The target was a 5-formyltetrahydrofolate cyclo-ligase from an unclassified Paludibacter, and the sequence used may be just one domain of the protein. The site lay mainly on a helical stretch near its N-terminus and a neighbouring loop.

Target sequence: MREEIKRLKFLLSSAEKNAQAEAVFRKIEEFPEFRNAKTVLLYWSMPDELPTHDFIKKWSPEKTILLPVVKGDHMTVRVFTSEEDLQKGKWSTLEPTSLHGPQIADLVIVPGVAFDYNKQRLGRGGGYYDRYLKHKHIPKWGIGFNFQLYESIPSASFDIHMDKIITPDRTLE

Starting design, a 79-residue minibinder: NIYADYIERNYDRLAANANEIFKQALINMRDALRDGDEAKGQWVVDILGDEKRAGRSSPEEDAIYDLLKGAYRATFIDQ

Backbone model:
């Protein structure tokens, strides 16, 4: 499953990746949970993920956008300021949050390797989102390309259940 | 970028005996080189390296891998 999905992602052209991302985010923008969210945890997409860069840049003036930072086996979050700061490596895990308190998301939007009709998520294997989101009562939305949605995937009892899954062709609530 | 131009000018010849993964790799690396997109370039190199290690590449496809890896390194690594 993981190896096949990796090759399917690679065969998708950049234009098709962008088209699928645009379709997904157009749906997201219509949901009240997103419209009302002040602080959203997103991800800065890798080349093999549903693209997020334009969406993040679009909404960062209106909302606080958090991005994950991996330190060893833990995941923390950091406020997105600009693409230039990311590219220059100006992100600091020690940067204080004392002026405004802890950075707590109202909504979490996550990638995955695969999702299913029971809203299970298969991650990359590090368990970072699963551990970070465990016991948190925040809406959790999985997003991906159409081919990443399966009728059923194997899951462990510790896997995080999504509240929504959104692909270009499907919205699972 | 001279490597991106080479890939574009020679795409039909390079792709003639290449499978779909290697054809897409030519396109993705050309774009990565033109856009200055090191992450995409690294992704191409990683994917093709996986194909070679898995025994899923021909000698012609291995030559494409060597070309693209060389272009990636010359543009983003060796400067």
């Amino acid at each position: 499953m993981r190896e096949e999905i990796k090759r399917l992602k690679f065969l998708l052209s950049s234009a098709e990746k962008n088209a699928q991302a645009e379709a997904v985010f157009r749906k997201i923008e219509e949901f009240p949970e997103f419209r009302n969210a002040k602080t959203v945890l997103l991800y800065w997409s890798m080349p093999d993920e549903l693209p997020t860069h334009d969406f993040i840049k679009k909404w960062s003036p209106e909302k606080t956008i958090l991005l994950p930072v991996v330190k060893g086996d833990h995941m923390t979050v950091r406020v997105f300021t600009s693409e230039e700061d990311l590219q220059k490596g100006k992100w600091s895990t020690l940067e204080p949050t004392s002026l405004h308190g802890p950075q707590i998301a109202d909504l979490v939007i996550v990638p995955g390797v695969a999702f299913d009709y029971n809203k299970q998520r298969l991650g990359r294997g590090g368990g970072y989102y699963d551990r970070y989101l465990k016991h948190k009562h925040i809406p959790k939305w999985g997003i991906g390309f159409n081919f990443q949605l399966y009728e059923s995937i194997p899951s462990a009892s510790f896997d995080i259940h999504m509240d929504k899954i959104i692909t270009p062709d499907r919205t699972l609530e | 970028n001279i490597y991106a131009d080479y890939i574009e000018r020679n795409y039909d010849r390079l792709a003639a005996n290449a499978n779909e993964i290697f054809k897409q790799a030519l396109i993705n690396m050309r774009d990565a080189l033109r856009d200055g997109d090191e992450a995409k370039g690294q992704w191409v190199v990683d994917i093709l390296g996986d194909e070679k290690r898995a025994g899923r590449s021909s000698p012609e496809e291995d030559a494409i891998y060597d070309l693209l890896k060389g272009a990636y390194r010359a543009t983003f690594i060796d400067q």

On the target, the site took in helical Lys6, Arg7, Lys9, Phe10, Leu11 and Lys17, loop residues Leu12, Ser13, Pro47 and Asp48, and Ser92 on a strand. The binder faced it with its second and third helices. All structures and binding outcomes here were computed, and none was measured. Each candidate was built from, and compared with, the best design up to that point, which I'll call the parent.

The first candidate carried W43Y, and the model suggested that it left affinity lower than before. The binder's Trp43, on helix 3, had rested against the target's Lys9, Phe10, Lys17, Pro47 and Asp48. With tyrosine there, the complex could not be placed reliably. The smaller ring may have covered too little of that patch in this design. The starting design remained the parent.

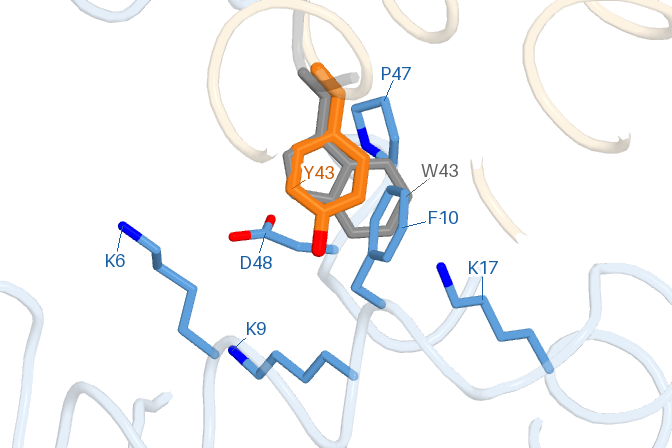
W43Y near the target's Lys9, Phe10, Lys17, Pro47 and Asp48, with the old side chain gray, the new one orange and target residues blue. Only one of the repeated predictions is pictured each time, with dashes for its possible hydrogen bonds; the discussion ignores those that don't recur across predictions.

In the A15V plus N28K variant, the predicted interaction was greatly strengthened. Position 15, on helix 1, had no consistent target contact as either residue. On helix 2, Asn28 had only grazed the target's Phe10, whereas Lys28 lay against it and hydrogen-bonded to the backbone of Phe10 and Leu12. Lysine's long chain can carry its amine out to exposed carbonyls, making it the likelier contributor, though the replacements were not separated. Both were carried forward.

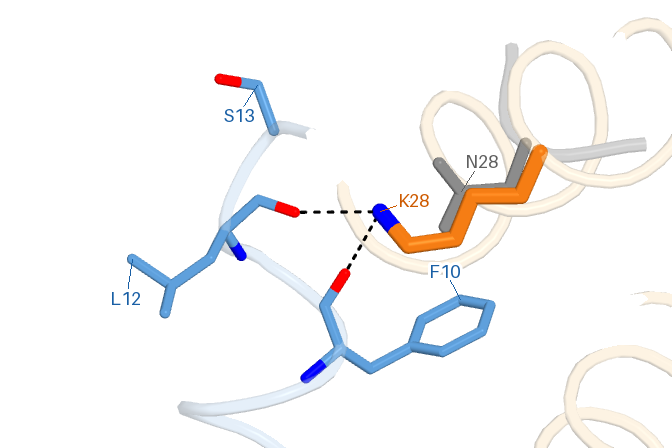
N28K beside the target's Phe10, Leu12 and Ser13.

Against the target, the K28Q form was predicted to perform far worse than the parent. Lys28's backbone hydrogen bonds and packing on the target's Phe10 gave way to an uncertain binding mode. Glutamine can also donate hydrogen bonds, but it is shorter and neutral, which suggested that reach, charge or both mattered here. Lys28 stayed.

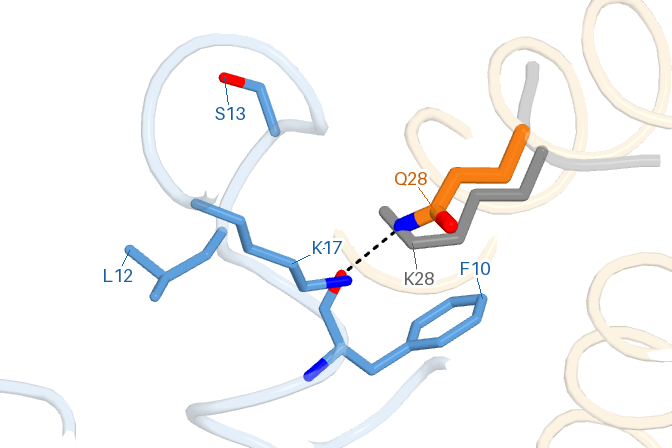
K28Q with the target's Phe10, Leu12, Ser13 and Lys17.

With K28E and E51D engineered in, the binder was expected to be a much looser partner. No dependable complex emerged. Glutamate could not donate the hydrogen bonds Lys28 had made to the target's backbone. On helix 3, Glu51 had formed a salt bridge with the target's Arg7, which a shorter aspartate might struggle to reach. Either could have been responsible, and neither was kept.

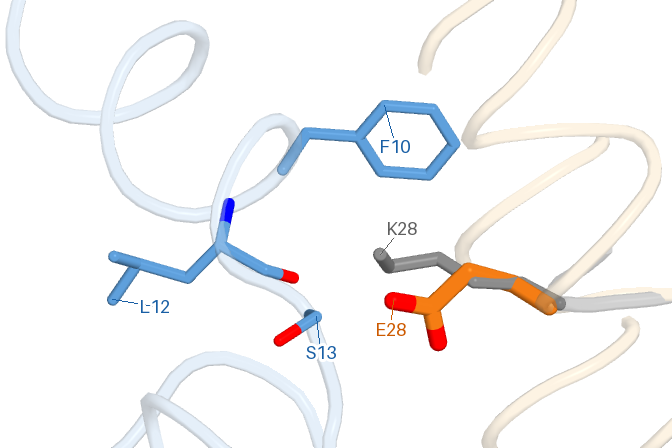
K28E near the target's Phe10, Leu12 and Ser13, with the variant overlaid on the earlier pose.

The model suggested that I21M left affinity about where it was. Like the isoleucine before it, Met21 on helix 2 sat against the target's Arg7, Phe10 and Leu11. A flexible hydrophobic chain apparently served as well as a branched one, and the parent kept Ile21.

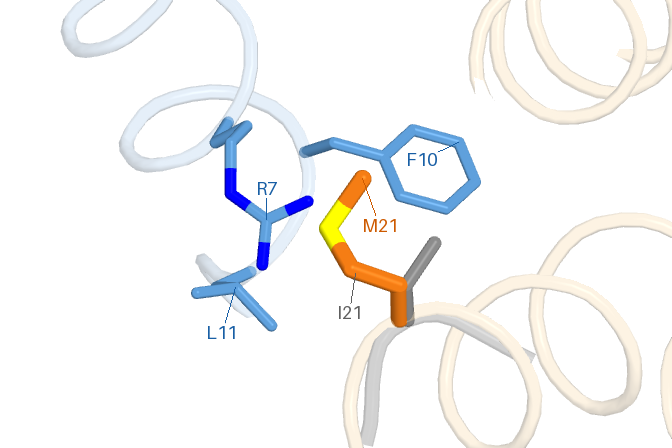
I21M among the target's Arg7, Phe10 and Leu11.

In the A39G plus V44A variant, the computed interaction was sharply weakened. On helix 3, Ala39 had touched the target's Pro47 and Val44 its Phe10, and the variant had no well-defined placement. Both replacements removed nonpolar surface, and glycine also tends to destabilize helices, so I couldn't assign the loss to one of them. Both were dropped.

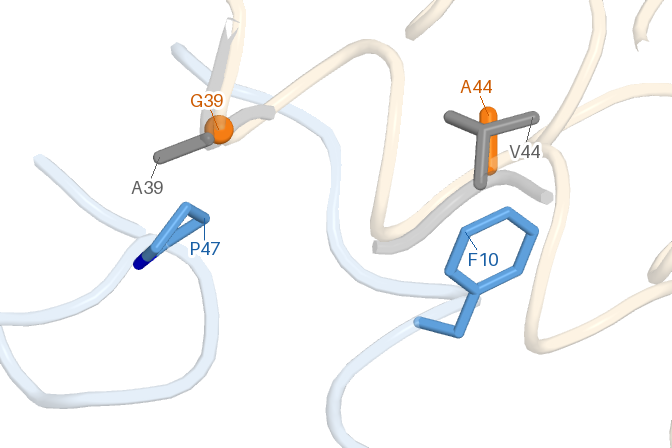
A39G and V44A by the target's Phe10 and Pro47, superimposed on the earlier pose.

The E20D plus K28F form fared far worse than the parent in the prediction. Glu20, on helix 2, had only brushed the target's Leu11, while Lys28 had held the backbone of Phe10 and Leu12. The model could not settle on a complex for the variant. A phenyl ring offers carbonyls no hydrogen-bond donor, so I suspected K28F, although aspartate also suits helices less well than glutamate. The parent was unchanged.

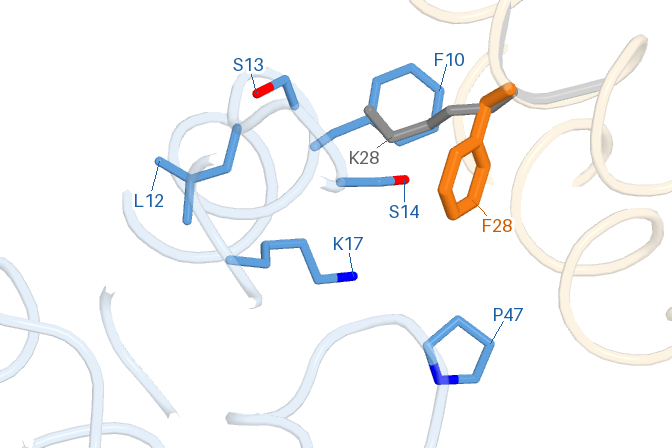
K28F near the target's Phe10, Leu12, Ser13, Ser14, Lys17 and Pro47, laid over the earlier pose.

Given A39K and E51R, the binder was predicted to hold the target far more loosely. The contact from Ala39 to the target's Pro47 and the salt bridge from Glu51 to its Arg7 were replaced by no trustworthy arrangement. Both replacements added positive charge opposite an already basic site, and Arg51 would put a like charge where Arg7's partner had been. Repulsion was a plausible cause, and the pair was discarded.

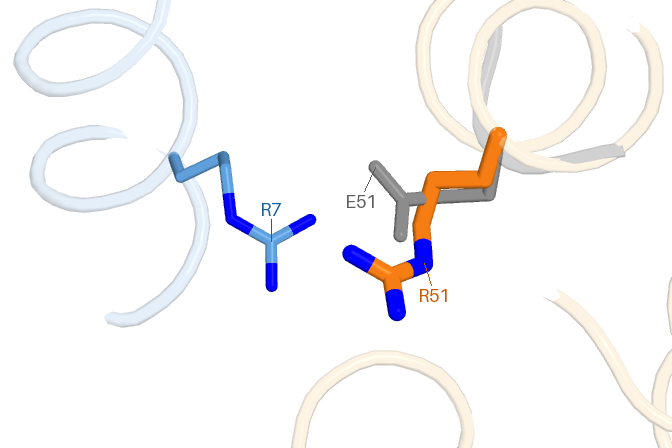
E51R and the target's Arg7, with the variant overlaid on the earlier pose.

According to the model, K28M with I47V left affinity much lower than before. Methionine resembles lysine's hydrocarbon stem but lacks the amine that had bonded to the target's backbone. Valine trimmed the binder's Ile47, which had leaned on the target's Phe10 from helix 3. Docking became uncertain, as with the earlier replacements of Lys28, though I47V may have contributed. Neither was retained.

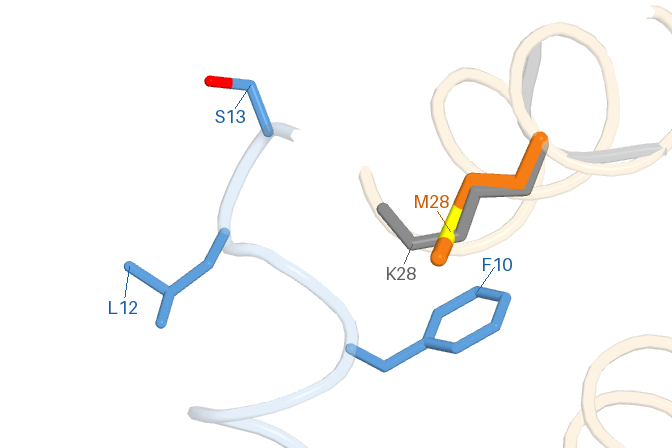
K28M beside the target's Phe10, Leu12 and Ser13, superimposed on the earlier pose.

In the K40E plus E51S variant, the modelled interaction was greatly weakened. Lys40, on helix 3, had made only glancing contact with the target's Ser14 and Pro47 in the parent, while Glu51 had paired with its Arg7. Serine is too short and lacks the charge to take over that salt bridge. With no reliable complex and both positions changed, the cause was unresolved, and the parent stood.

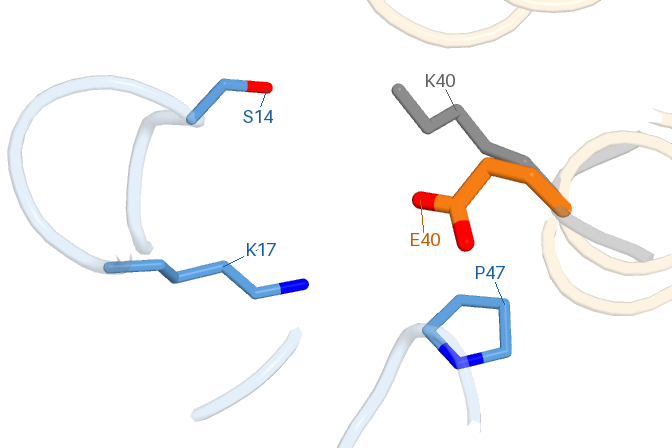
K40E near the target's Ser14, Lys17 and Pro47, laid over the earlier pose.

The form with K40E alone was predicted to perform better than the parent. Where Lys40 had hardly engaged the target, Glu40 formed a salt bridge with its Lys17. The binder's Ile47 also gained packing against the target's Lys6, and its Asp50 a salt bridge to that lysine. An acid seemed to suit this basic surface, and the result pointed to E51S as the damaging replacement in the previous candidate. This became the parent.

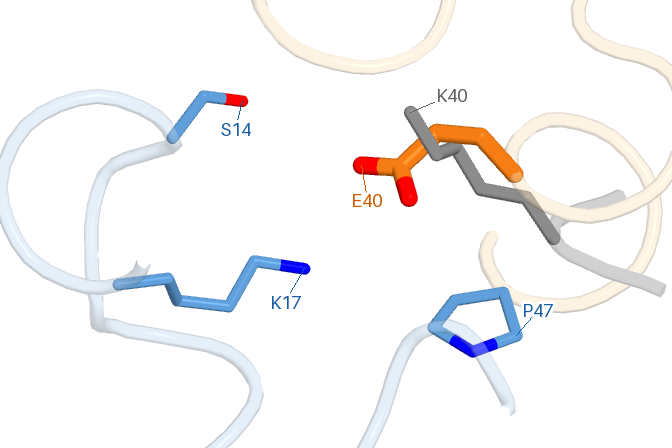
K40E with the target's Ser14, Lys17 and Pro47.

With W43Y and I47F introduced together, the binder was expected to be a tighter partner. Tyr43 gave up tryptophan's contact with the target's Lys9, kept those with Phe10, Pro47 and Asp48, and added a hydrogen bond to Phe10's backbone. Phe47 covered the target's Lys6 and Phe10 as isoleucine had, while the binder's Asp50 lost its bridge to Lys6.

W43Y alone had hurt the starting design's prediction. The replacements adopted since, or Phe47 beside it, may have let tyrosine sit differently, but neither new ring could be credited separately. Both went forward.

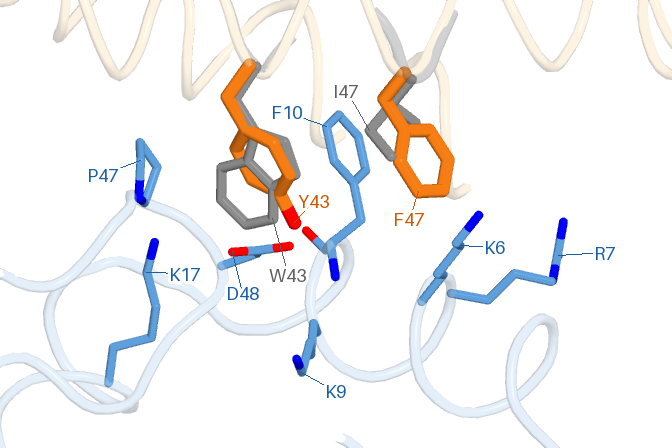
W43Y and I47F against the target's Lys6, Lys9, Phe10, Pro47 and Asp48.

The model suggested that E40Y with Y43F left affinity far lower than before. Tyr40 hydrogen-bonded to the target's Ser14 and met its Pro47, but the salt bridge to Lys17 was gone. Phe43 kept the packing on the target's Phe10, Pro47 and Asp48 yet, lacking a hydroxyl, lost the backbone hydrogen bond. The new contacts apparently did not make up for those polar interactions, whichever mattered more. Glu40 and Tyr43 stayed.

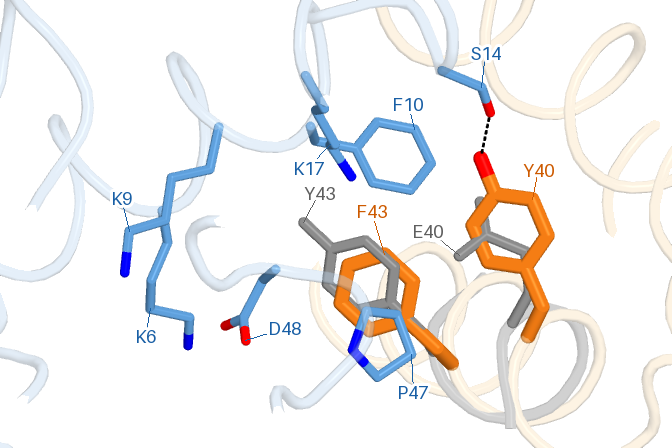
Y43F and E40Y with the target's Phe10, Ser14, Lys17, Pro47 and Asp48.

In the I21V variant, the predicted interaction was essentially preserved. The smaller Val21 still reached the target's Phe10 but no longer its Arg7 or Leu11. Taken with the methionine result, this suggested that those outer contacts added little and that the position accepted a range of hydrophobic shapes. Ile21 was kept.

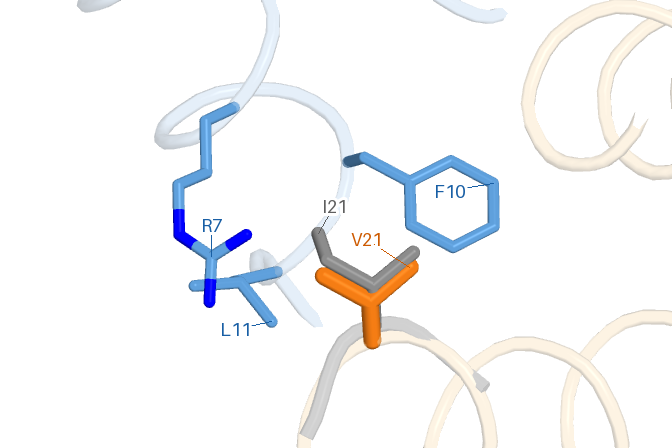
I21V near the target's Arg7, Phe10 and Leu11.

The F47Q form was computed to be on a par with the parent. Gln47 stayed against the target's Phe10 but left its Lys6, which again paired with the binder's Asp50. The binder's loop residue Arg56 gained a salt bridge to the target's Glu3, while its Glu51 came close to that same acid, a like-charge approach. These shifts may have offset one another, and an aromatic ring did not appear essential here. The parent kept Phe47.

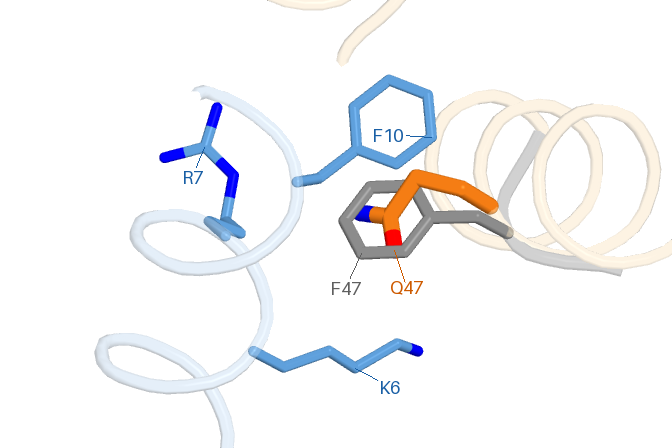
F47Q beside the target's Lys6, Arg7 and Phe10.

With E20Q and A39E engineered in, the binder was predicted to be a much unchanged partner in its grip on the target. Before and after, position 20 only skimmed the target's Leu11, and position 39 its Pro47. Both sat at the rim, where polar side chains could presumably point into solvent. Neither replacement was adopted.

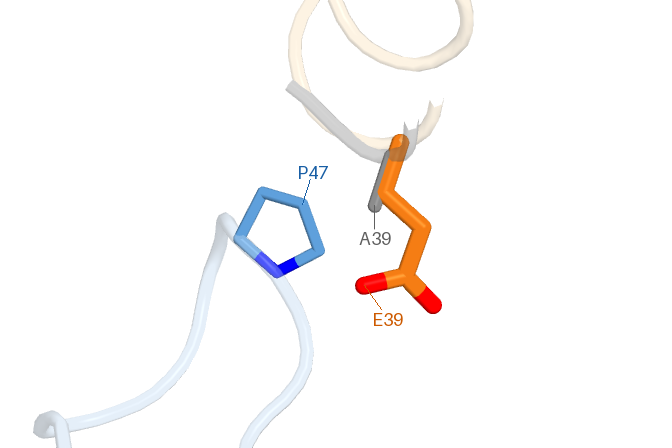
A39E next to the target's Pro47.

The model suggested that F47K left affinity much lower than before. Phe47 had lain against the target's Lys6 and Phe10, and the lysine variant yielded no credible placement. Since neutral glutamine had been tolerated, losing the ring was unlikely to be the whole explanation. Positive charge beside the target's Lys6 and Arg7 was the likelier problem, and Phe47 remained.

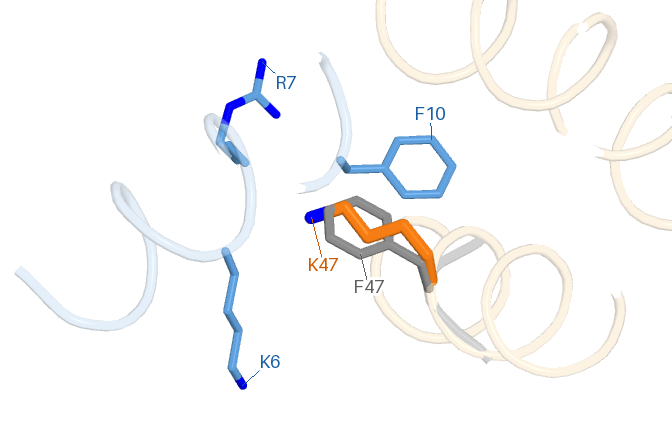
F47K near the target's Lys6, Arg7 and Phe10, superimposed on the earlier pose.

In the Y43L plus R56F variant, the computed interaction was severely weakened, and the binding mode became uncertain. Leucine could supply neither Tyr43's hydrogen bond to the target's Phe10 backbone nor its flat face against Phe10, Pro47 and Asp48. The binder's Arg56 had made no consistent target contact in the parent, so I leaned toward Y43L as the cause, though it was not tested alone. Both were dropped.

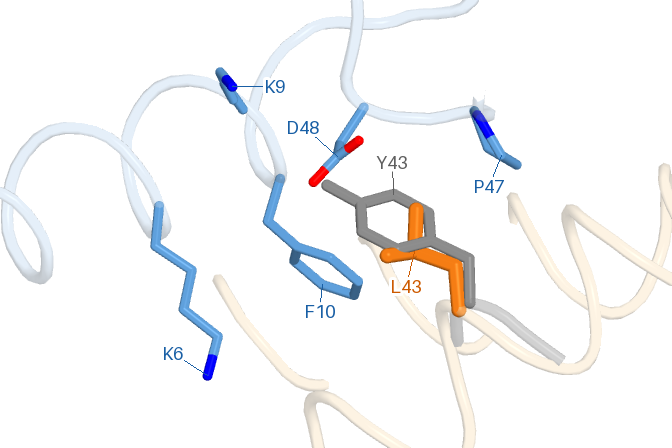
Y43L among the target's Lys6, Lys9, Phe10, Pro47 and Asp48.

The best design overall therefore carried A15V, N28K, K40E, W43Y and I47F. It was predicted to bind far better than the starting design, with a confidently modelled interface.

Final sequence: NIYADYIERNYDRLVANANEIFKQALIKMRDALRDGDEAEGQYVVDFLGDEKRAGRSSPEEDAIYDLLKGAYRATFIDQ

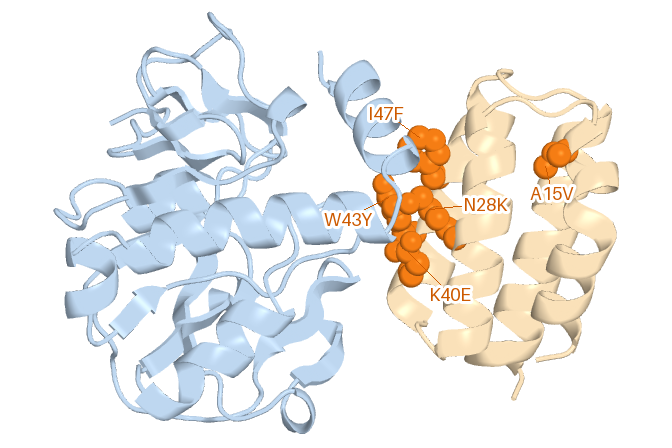
The whole final complex, with the target pale blue, the binder pale orange and side chains that differ from the start as orange spheres.

The predictions favored a binder that surrounded the target's Phe10, here using Ile21, Gln24, Ala25 and Lys28 from helix 2 and Tyr43, Val44 and Phe47 from helix 3. At position 28 they favored lysine, which reached the backbone of the target's Phe10 and Leu12 despite lying near its like-charged Lys17. At 40 they favored an acid to pair with Lys17. At 43 they favored an aromatic ring spanning the target's Phe10, Pro47 and Asp48, with tyrosine adding a backbone hydrogen bond when accompanied by the other adopted replacements. Binder position 21 accepted several hydrophobic side chains, 47 accepted neutral ones as different as phenylalanine and glutamine, and 20 and 39 tolerated the E20Q and A39E pair.

The clearest things to avoid, on these predictions, were replacing Lys28 and putting positive charge at 47. Evidence from paired replacements also argued against shrinking Ala39 and Val44 together, losing the ring at 43, or changing Glu51, even though its salt bridge to the target's Arg7 was not among the final design's contacts.